# Side-chain swaps in a nanobody against a Photobacterium epimerase/dehydratase

The target was an NAD-dependent epimerase/dehydratase domain-containing protein from Photobacterium.

Target sequence: MKISVCGCGWLGTPLAERLKRDGMNVWGSRRTEDGCAELSRKGITPVRLSLPGEPASLSDFLNTDVLVINVPPGRQEGAVPAFVNNISALLQQAQQSGCQRVLFISTTGVYGNVSGQVTESTPVQPDTASGHAHVQLEEKLFTEWGSRAVVLRPAGLIGPNRHPIKFLAGREAIVNGGDPVNLIHLDDVIEAICLIIKTWPGGEVLHLAAPQHPTREAYYCQMAERAGLPVPHFQPWEDRQAKWIDASATCAKLGLTIQHADLMAMTPEL

Starting nanobody, numbered sequentially along the chain: QVQLVESGGGLVQAEGSLRLSCLVSGDISNVEYIGWYRQAPGKQREFVARIITPSYKEYADSVRGRFTISKDNSKKTLYLQMGSLQPEDTAVYYCRLKKGQNYWGQGTQVTVSS

Folding the sequences together gives this model.
């Protein structure tokens, strides 16, 4: 089985390595020659790609059994409209090049500022430009690919060298300390993607979060202390029924057991 | 599931001291909150003290400086050292643990006489 990973970055590289260990023929994209050389050393066929790529140069990369799209919007002005256009063009060329299936890595940010329990059937209400762009691409993907498409919406990603405590440590007067935390570990996202490729729940929206949703105050204060960072301080708070991502249906559908389920038992990997 | 058993309540004179204990059936090192609440006759249950981290503890204004909260993870026990007790501290004291759900003990009576 050939798997093409578009966006072999923080998530994409370890994903590609796992798929290679599982016996897949793995192609991965990077923006630079140094990135491509890194992929080659890992046994991954590299493609140098900075979207939008030239159509002819992508034909072998996009002639694939599964294309995993793991490309975030850029942070510069105009990057979000360009993101939509670039992924749309990539999807069109993938159809023309013989791509069989597409897995789109979206975001739980598409739910916006909803209240309470969020399931995979909760209507999207994006409240950011990035959220709107992801919804637009999700809709385009299902319209044009049908059951050949799967959408995965991870919650906030944590893992090696990535944890929100880097930005919260030592801050004062932080709001919403009672809000539930919505995070998912890199290892669990990779396992979910492997199961999606095996079982292919076509035409479906899936999402991932750890089943434990501690308050922001309890979680980030404890994570800072464990990381040896200054403890953040929150303003007094009232329960406001903020969203919590319930991934139990996704886990049941995939046969996934979340390994990093107890967020309070972990130490940040910084 | 998780069970909490308070002890150490009793009758004490004003300005006296008392130490409450709460034995927990499960691990207390990775919980969101562990702390004490109290309920005086005819009043709603109110917050007293809680542990967020070993270095970050919160107290109600009415007990700050008089009460000290601590825990011993190996003994699975939460403590409340109460000093300079006043008649308005008379209440049933409840141990609370939050790990997803809230878990409450049965309470222990503290009575402060003038």
């Amino acid at each position: 089985m050939k798997i093409s990973v578009c966006g072999c970055g923080w998530l994409g590289t370890p994903l590609a390595e796992r798929l290679k260990r599982d016996g897949m023929n793995v192609w991965g994209s990077r923006r630079t020659e140094d990135g491509c050389a890194e992929l080659s050393r890992k046994g991954i066929t590299p493609v140098r790609l900075s979207l939008p790529g030239e159509p002819a140069s992508l034909s072998d990369f996009l002639n694939t059994d599964v294309l995993v799209i793991n490309v975030p919007p850029g942070r510069q002005e105009g990057a979000v409209p360009a993101f939509v256009n670039n992924i749309s063009a990539l999807l069109q060329q993938a159809q023309q090049s013989g791509c069989q299936r597409v897995l789109f890595i979206s975001t739980t940010g598409v739910y916006g500022n909803v209240s309470g329990q969020v399931t995979e059937s909760t209507p999207v209400q994006p409240d950011t430009a990035s959220g709107h762009a992801h919804v637009q691409l999700e809709e385009k993907l299902f319209t044009e690919w049908g059951s050949r498409a799967v959408v995965l919406r991870p919650a906030g990603l944590i893992g090696p060298n990535r944890h929100p405590i880097k930005f919260l440590a030592g801050r004062e007067a932080i709001v919403n300390g009672g809000d539930p935390v919505n995070l998912i570990h890199l290892d669990d996202v990779i396992e979910a993607i492997c199961l999606i490729i095996k079982t292919w729940p076509g035409g479906e929206v899936l999402h991932l979060a750890a089943p434990q949703h501690p308050t922001r105050e309890a979680y980030y204060c404890q994570m800072a202390e464990r990381a040896g960072l200054p403890v953040p301080h929150f303003q007094p708070w009232e329960d406001r029924q903020a969203k919590w991502i319930d991934a139990s249906a996704t886990c049941a559908k995939l046969g996934l057991t979340i390994q990093h389920a107890d967020l309070m038992a972990m130490t940040p990997e910084l | 599931q998780v069970q909490l058993v308070e002890s150490g309540g009793g009758l004490v004179q004003a300005e006296g001291s008392l130490r409450l204990s709460c034995l927990v059936s499960g691990d207390i090192s990775n919980v969101e909150y562990i702390g004490w609440y109290r309920q005086a006759p005819g009043k709603q249950r109110e917050f007293v003290a809680r542990i967020i981290t070993p270095s970050y503890k919160e107290y109600a204004d009415s007990v700050r400086g008089r009460f000290t909260i601590s825990k011993d993870n190996s003994k699975k026990t939460l403590y409340l050292q109460m000093g300079s007790l006043q008649p308005e501290d008379t209440a049933v004291y409840y141990c609370r643990l939050k790990k997803g759900q809230n878990y409450w003990g049965q309470g222990t009576q503290v009575t402060v006489s003038s």

All structures and binding changes described here were computed predictions, with none measured at the bench.

## 1. Y33N

The Y33N swap in the binder's CDR1 seemed to hurt predicted binding severely. Y33 had hydrogen-bonded to the target's T215 and E217 while resting against A218, whereas the asparagine candidate could not be docked reliably. Asparagine can also form hydrogen bonds, but it probably lacked the reach and broad surface of the ring.

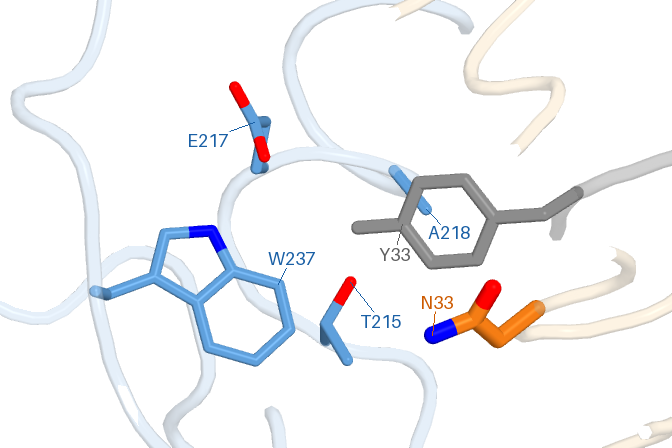
Y33N beside target residues T215, E217, A218 and W237, with the old side chain in gray, the new one in orange and the target's residues in blue. In every panel, a dashed line is a polar contact in that particular model; the text follows the consensus of the predictions, so the two can differ.

## 2. Y56Q

Y56Q, in CDR2, was a large predicted regression from the best design so far, still the starting nanobody. The tyrosine had lain against the target's C221 and H233, and no dependable binding mode emerged with glutamine. A flexible, polar side chain may have been a poor cover for this partly nonpolar patch.

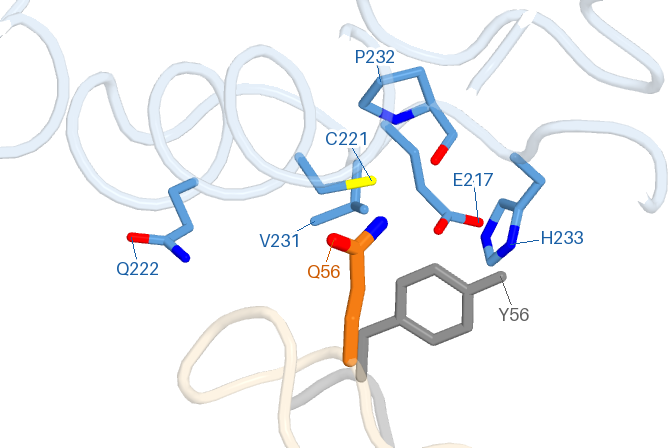
Y56Q overlaid on the earlier pose, with target residues E217, C221, Q222, V231, P232 and H233.

## 3. I52D

I52D, also in CDR2, was predicted to be strongly unfavorable for binding. I52 had sat against E217 and C221 on a target helix, with its backbone hydrogen-bonded to Q222. The candidate's placement was uncertain, plausibly because aspartate removed nonpolar surface and brought a negative charge close to E217.

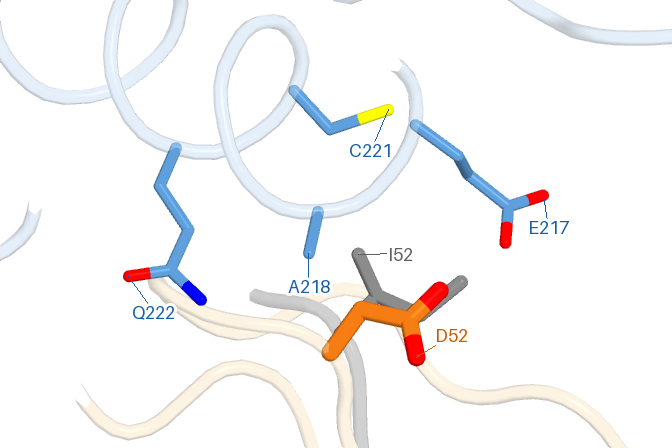
I52D overlaid on the earlier pose, with target residues E217, A218, C221 and Q222.

## 4. I52M

Predicted affinity after I52M stood far below that of the best design so far. Methionine preserved the nonpolar character of the side chain facing the target's E217 and C221, yet it too gave no trustworthy complex. Shape therefore appeared to matter: isoleucine is compact and branches at its β-carbon, while methionine is longer and more flexible.

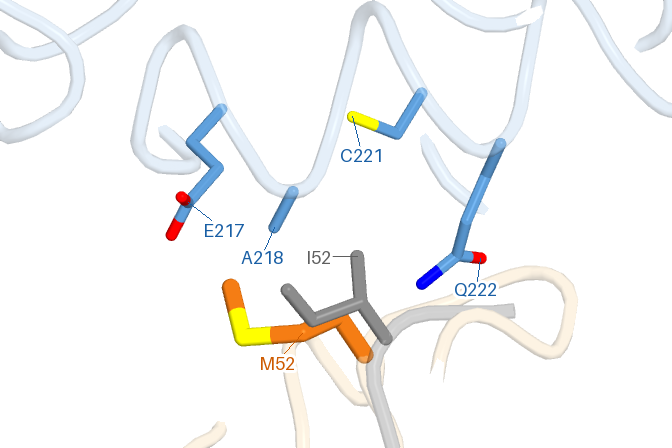
I52M overlaid on the earlier pose, with target residues E217, A218, C221 and Q222.

## 5. S55A

With S55A in CDR2, the binder was expected to hold the target much more loosely. S55 had hydrogen-bonded to the target's E225, and the alanine candidate found no well-defined position. Since the swap removed only a hydroxyl, that bond was probably an important anchor. The starting design remained the best so far.

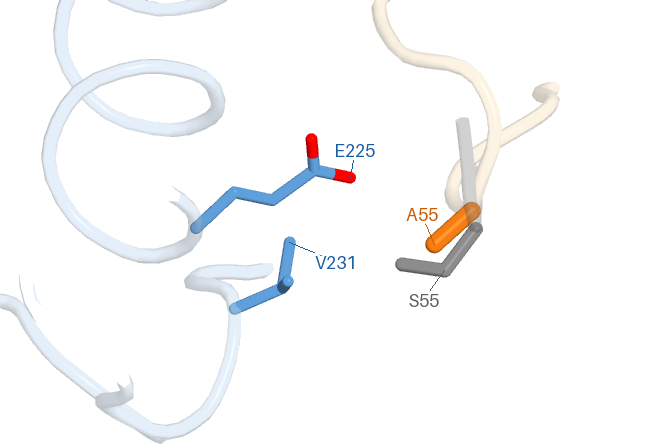
S55A near target residues E225 and V231.

## 6. E58V

The E58V swap in CDR2 seemed to help predicted binding. E58 had placed a negative charge near the target's E217, whereas neutral valine only grazed that residue, so relief of repulsion was the likely benefit.

The surrounding contacts also shifted. The binder's Y33 and R50 settled against the target's W237, and I52 against A218. Y33 gave up its hydrogen bonds to T215 and E217, and the binder's N30 lost its bond to R226. E58V was carried forward.

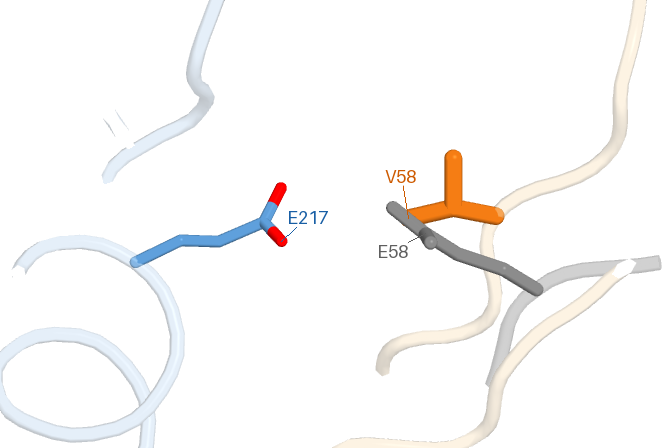
E58V beside target residue E217.

## 7. V31I

V31I, in CDR1, brought essentially no predicted change from the best design so far. Valine and isoleucine alike hydrogen-bonded to the target's Q222 through their backbone, which presumably left the extra carbon with little to contribute. V31 was retained.

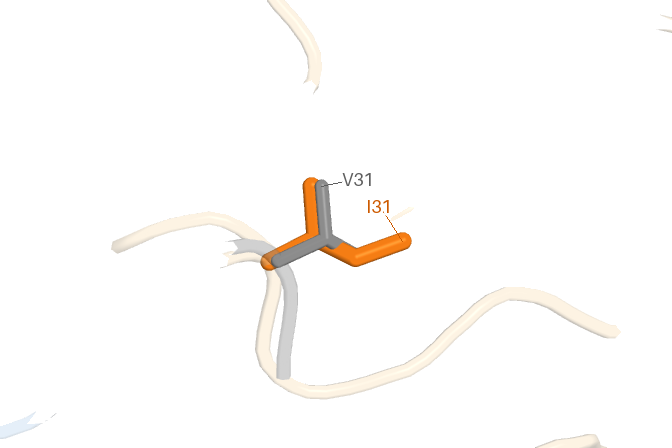
V31I, with no target residue near enough to be drawn.

## 8. Y56W

Y56W was computed to be highly unfavorable for binding. In the E58V design, Y56 lay against the target's E217, C221, V231 and H233, and hydrogen-bonded to E217 and the backbone of F234. Tryptophan kept the contacts with C221, V231 and H233 but lost those with E217 and F234, while the binder's I52 regained its backbone bond to Q222. The larger ring system may have fitted awkwardly, although the contacts alone did not establish the cause. The swap was discarded.

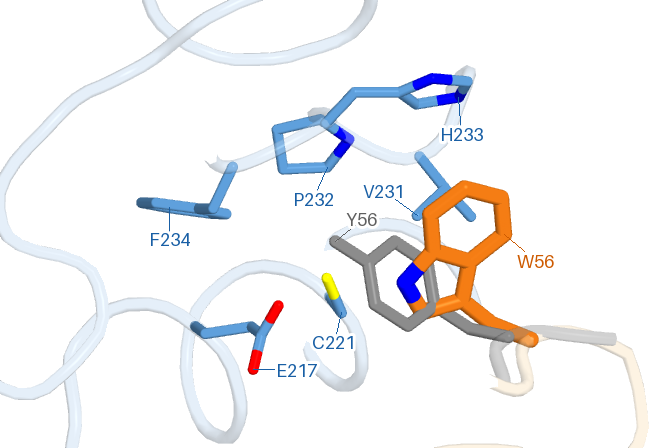
Y56W among target residues E217, C221, V231, P232, H233 and F234.

## 9. I52V

Modelled affinity after I52V stood above that of the best design so far. Valine touched the target's E217 and A218 just as isoleucine had, and the neighboring binder residue T53 gained contact with C221. Trimming a carbon while keeping the β-branch may have let CDR2 sit more snugly on the helix. I52V was carried forward with E58V.

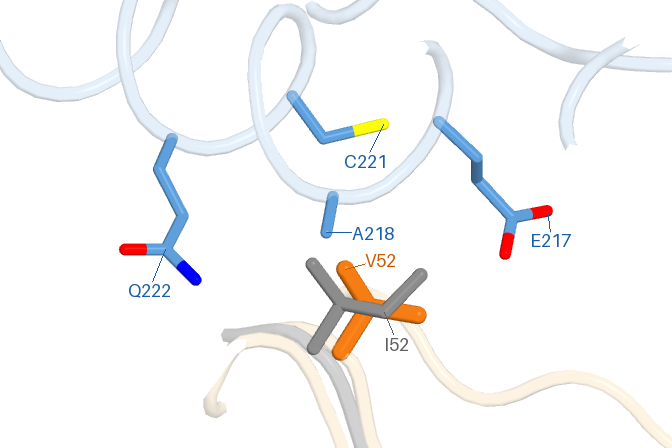
I52V beside target residues E217, A218, C221 and Q222.

## 10. Y56V

With Y56V, the binder was predicted to bind about as well as before. Valine still met the target's C221 and V231, but lost tyrosine's contacts with E217 and H233 and its hydrogen bond to the F234 backbone. The binder's V52 picked up contact with C221.

Neither the ring nor its hydroxyl therefore seemed essential in this background. Alongside the glutamine and tryptophan candidates, this suggested that position 56 needed nonpolar contact without excessive bulk. Y56 was kept.

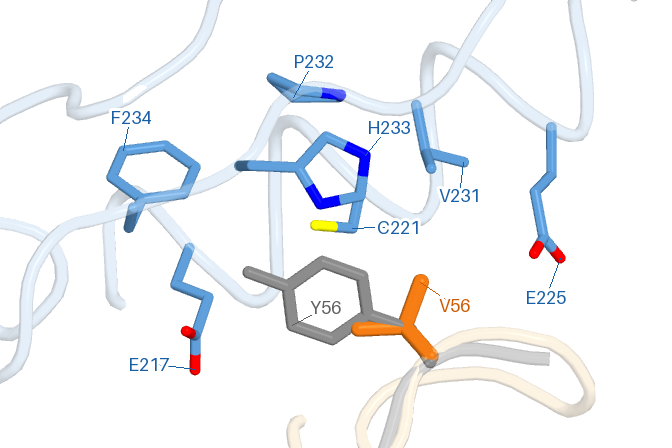
Y56V among target residues E217, C221, E225, V231, P232, H233 and F234.

## 11. S55G

The S55G swap seemed to do great harm to predicted binding. Serine's hydrogen bond to the target's E225 disappeared, and glycine made no lasting contact, although the binder's P54 moved against E225. In CDR1, N30 lost contact with the target's M264, and V31 and E32 lost their backbone bonds to Q222. As with alanine, the missing hydroxyl was the likely cause, and here the disturbance spread beyond its own loop. S55 was kept.

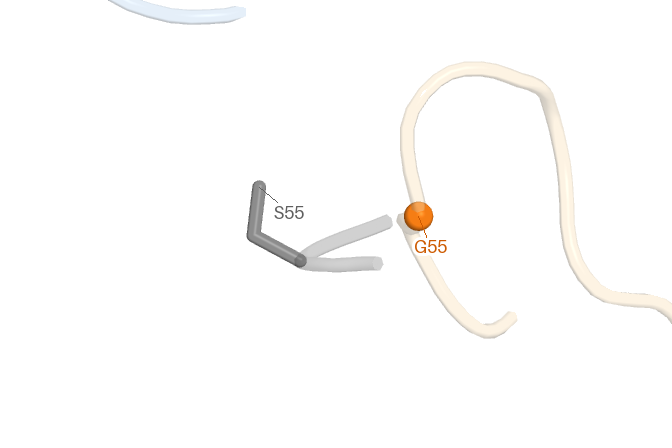
S55G with the previous binder overlaid on the new pose, where no target residue is near enough to be drawn.

## 12. T53E

T53E, in CDR2, was a steep predicted regression from the best design so far. T53 had nestled against the target's C221, Q222 and E225 and hydrogen-bonded to E225. No credible complex was obtained with glutamate, which probably set a longer, repelling side chain where a small donor had fitted. The candidate was dropped.

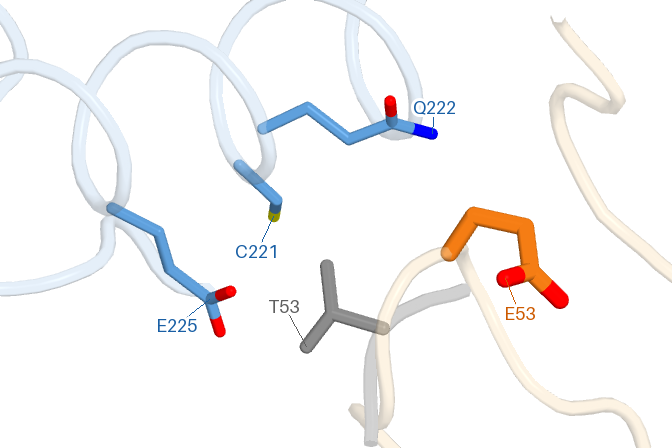
T53E overlaid on the earlier pose, with target residues C221, Q222 and E225.

## 13. V52L

V52L was predicted to be very unfavorable for binding. Valine had rested on the target's E217 and A218, but the leucine candidate could not be placed with any certainty. Leucine is the same size as the tolerated isoleucine and branches one carbon farther out. Taken with methionine and aspartate, this pointed to a need for a nonpolar, β-branched residue, and V52 stayed.

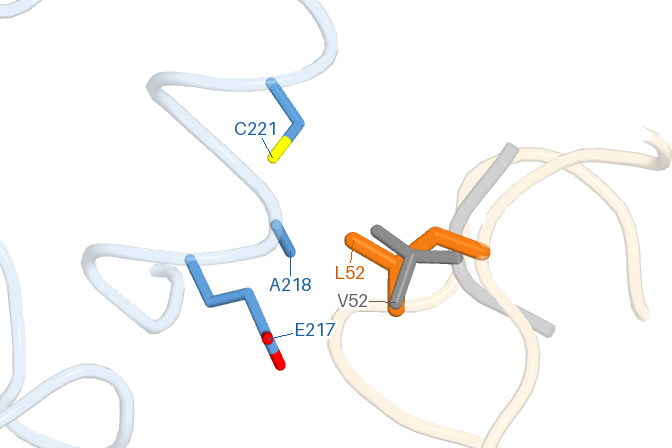
V52L beside target residues E217, A218 and C221.

## 14. E32I

Expected affinity after E32I, in CDR1, fell far below that of the best design so far. E32 had lain against the target's P214, A218 and M264, hydrogen-bonded to the side chain and backbone of T215, and bonded to Q222 through its own backbone. Isoleucine gave no reliable binding mode. Despite the nonpolar neighbors, the site probably needed a polar tip able to reach T215, so E32 was retained.

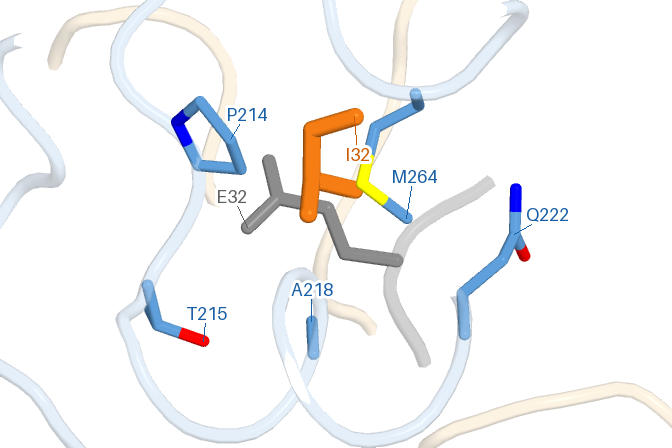
E32I among target residues P214, T215, A218, Q222 and M264.

## 15. Y33F

Once Y33F was introduced, the binder was predicted to bind more tightly. Phenylalanine lay against the target's W237 as tyrosine had, so the contacts did not explain the gain. Y33 had already lost its hydrogen bonds with E58V, and removing an unpartnered hydroxyl may have made the ring easier to bury. Y33F was kept.

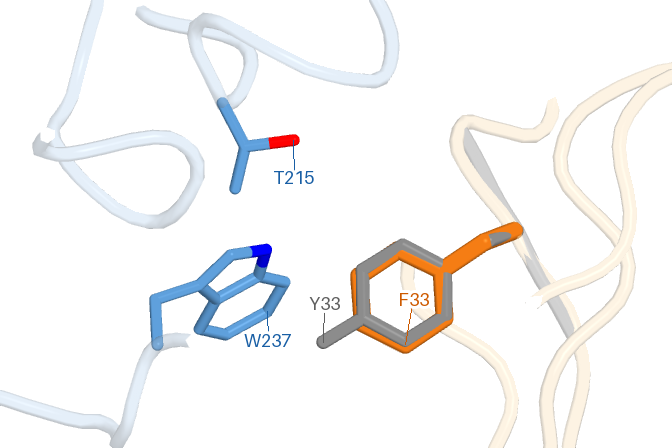
Y33F beside target residues T215 and W237.

## The final design and the target's preferences

The best design overall combined Y33F, I52V and E58V. Its interface was modelled with confidence, and its predicted binding was far better than that of the starting nanobody.

Final sequence: QVQLVESGGGLVQAEGSLRLSCLVSGDISNVEFIGWYRQAPGKQREFVARIVTPSYKVYADSVRGRFTISKDNSKKTLYLQMGSLQPEDTAVYYCRLKKGQNYWGQGTQVTVSS

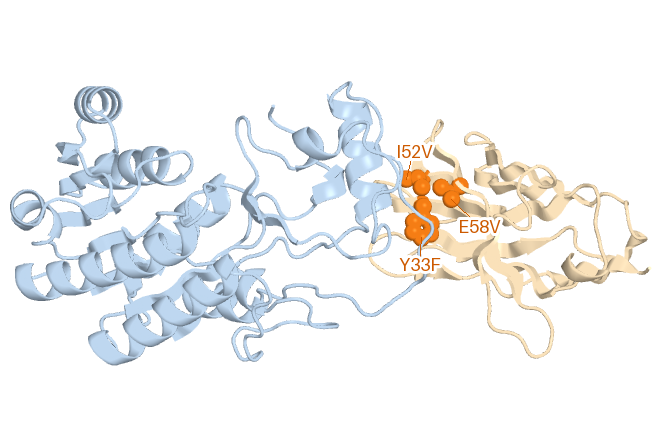
The final complex, with the target in pale blue, the binder in pale orange and the side chains that differ from the start as orange spheres.

The predictions favored a close fit between CDR2 and the target helix bearing E217, A218, C221, Q222 and E225. Binder position 52 preferred a small, nonpolar, β-branched residue, with valine ahead of isoleucine. The hydroxyls of T53 and S55 suited the target's E225, and position 56 accepted tyrosine or valine over C221 and V231.

In CDR1, the predictions favored glutamate at 32, reaching the target's T215, and an aromatic ring at 33, best as phenylalanine against W237 once E58V was present. Position 31 acted through its backbone and tolerated valine or isoleucine. The binder's R50 and R96 formed modelled salt bridges with the target's E217 and D239, respectively, although neither was varied.

The predictions weighed against acidic side chains at binder positions 52, 53 and 58, close to the target's E217 or E225. They also disfavored methionine or leucine at 52, glutamine or tryptophan at 56, and the loss of the polar tip at 32, the ring at 33 or the hydroxyl at 55.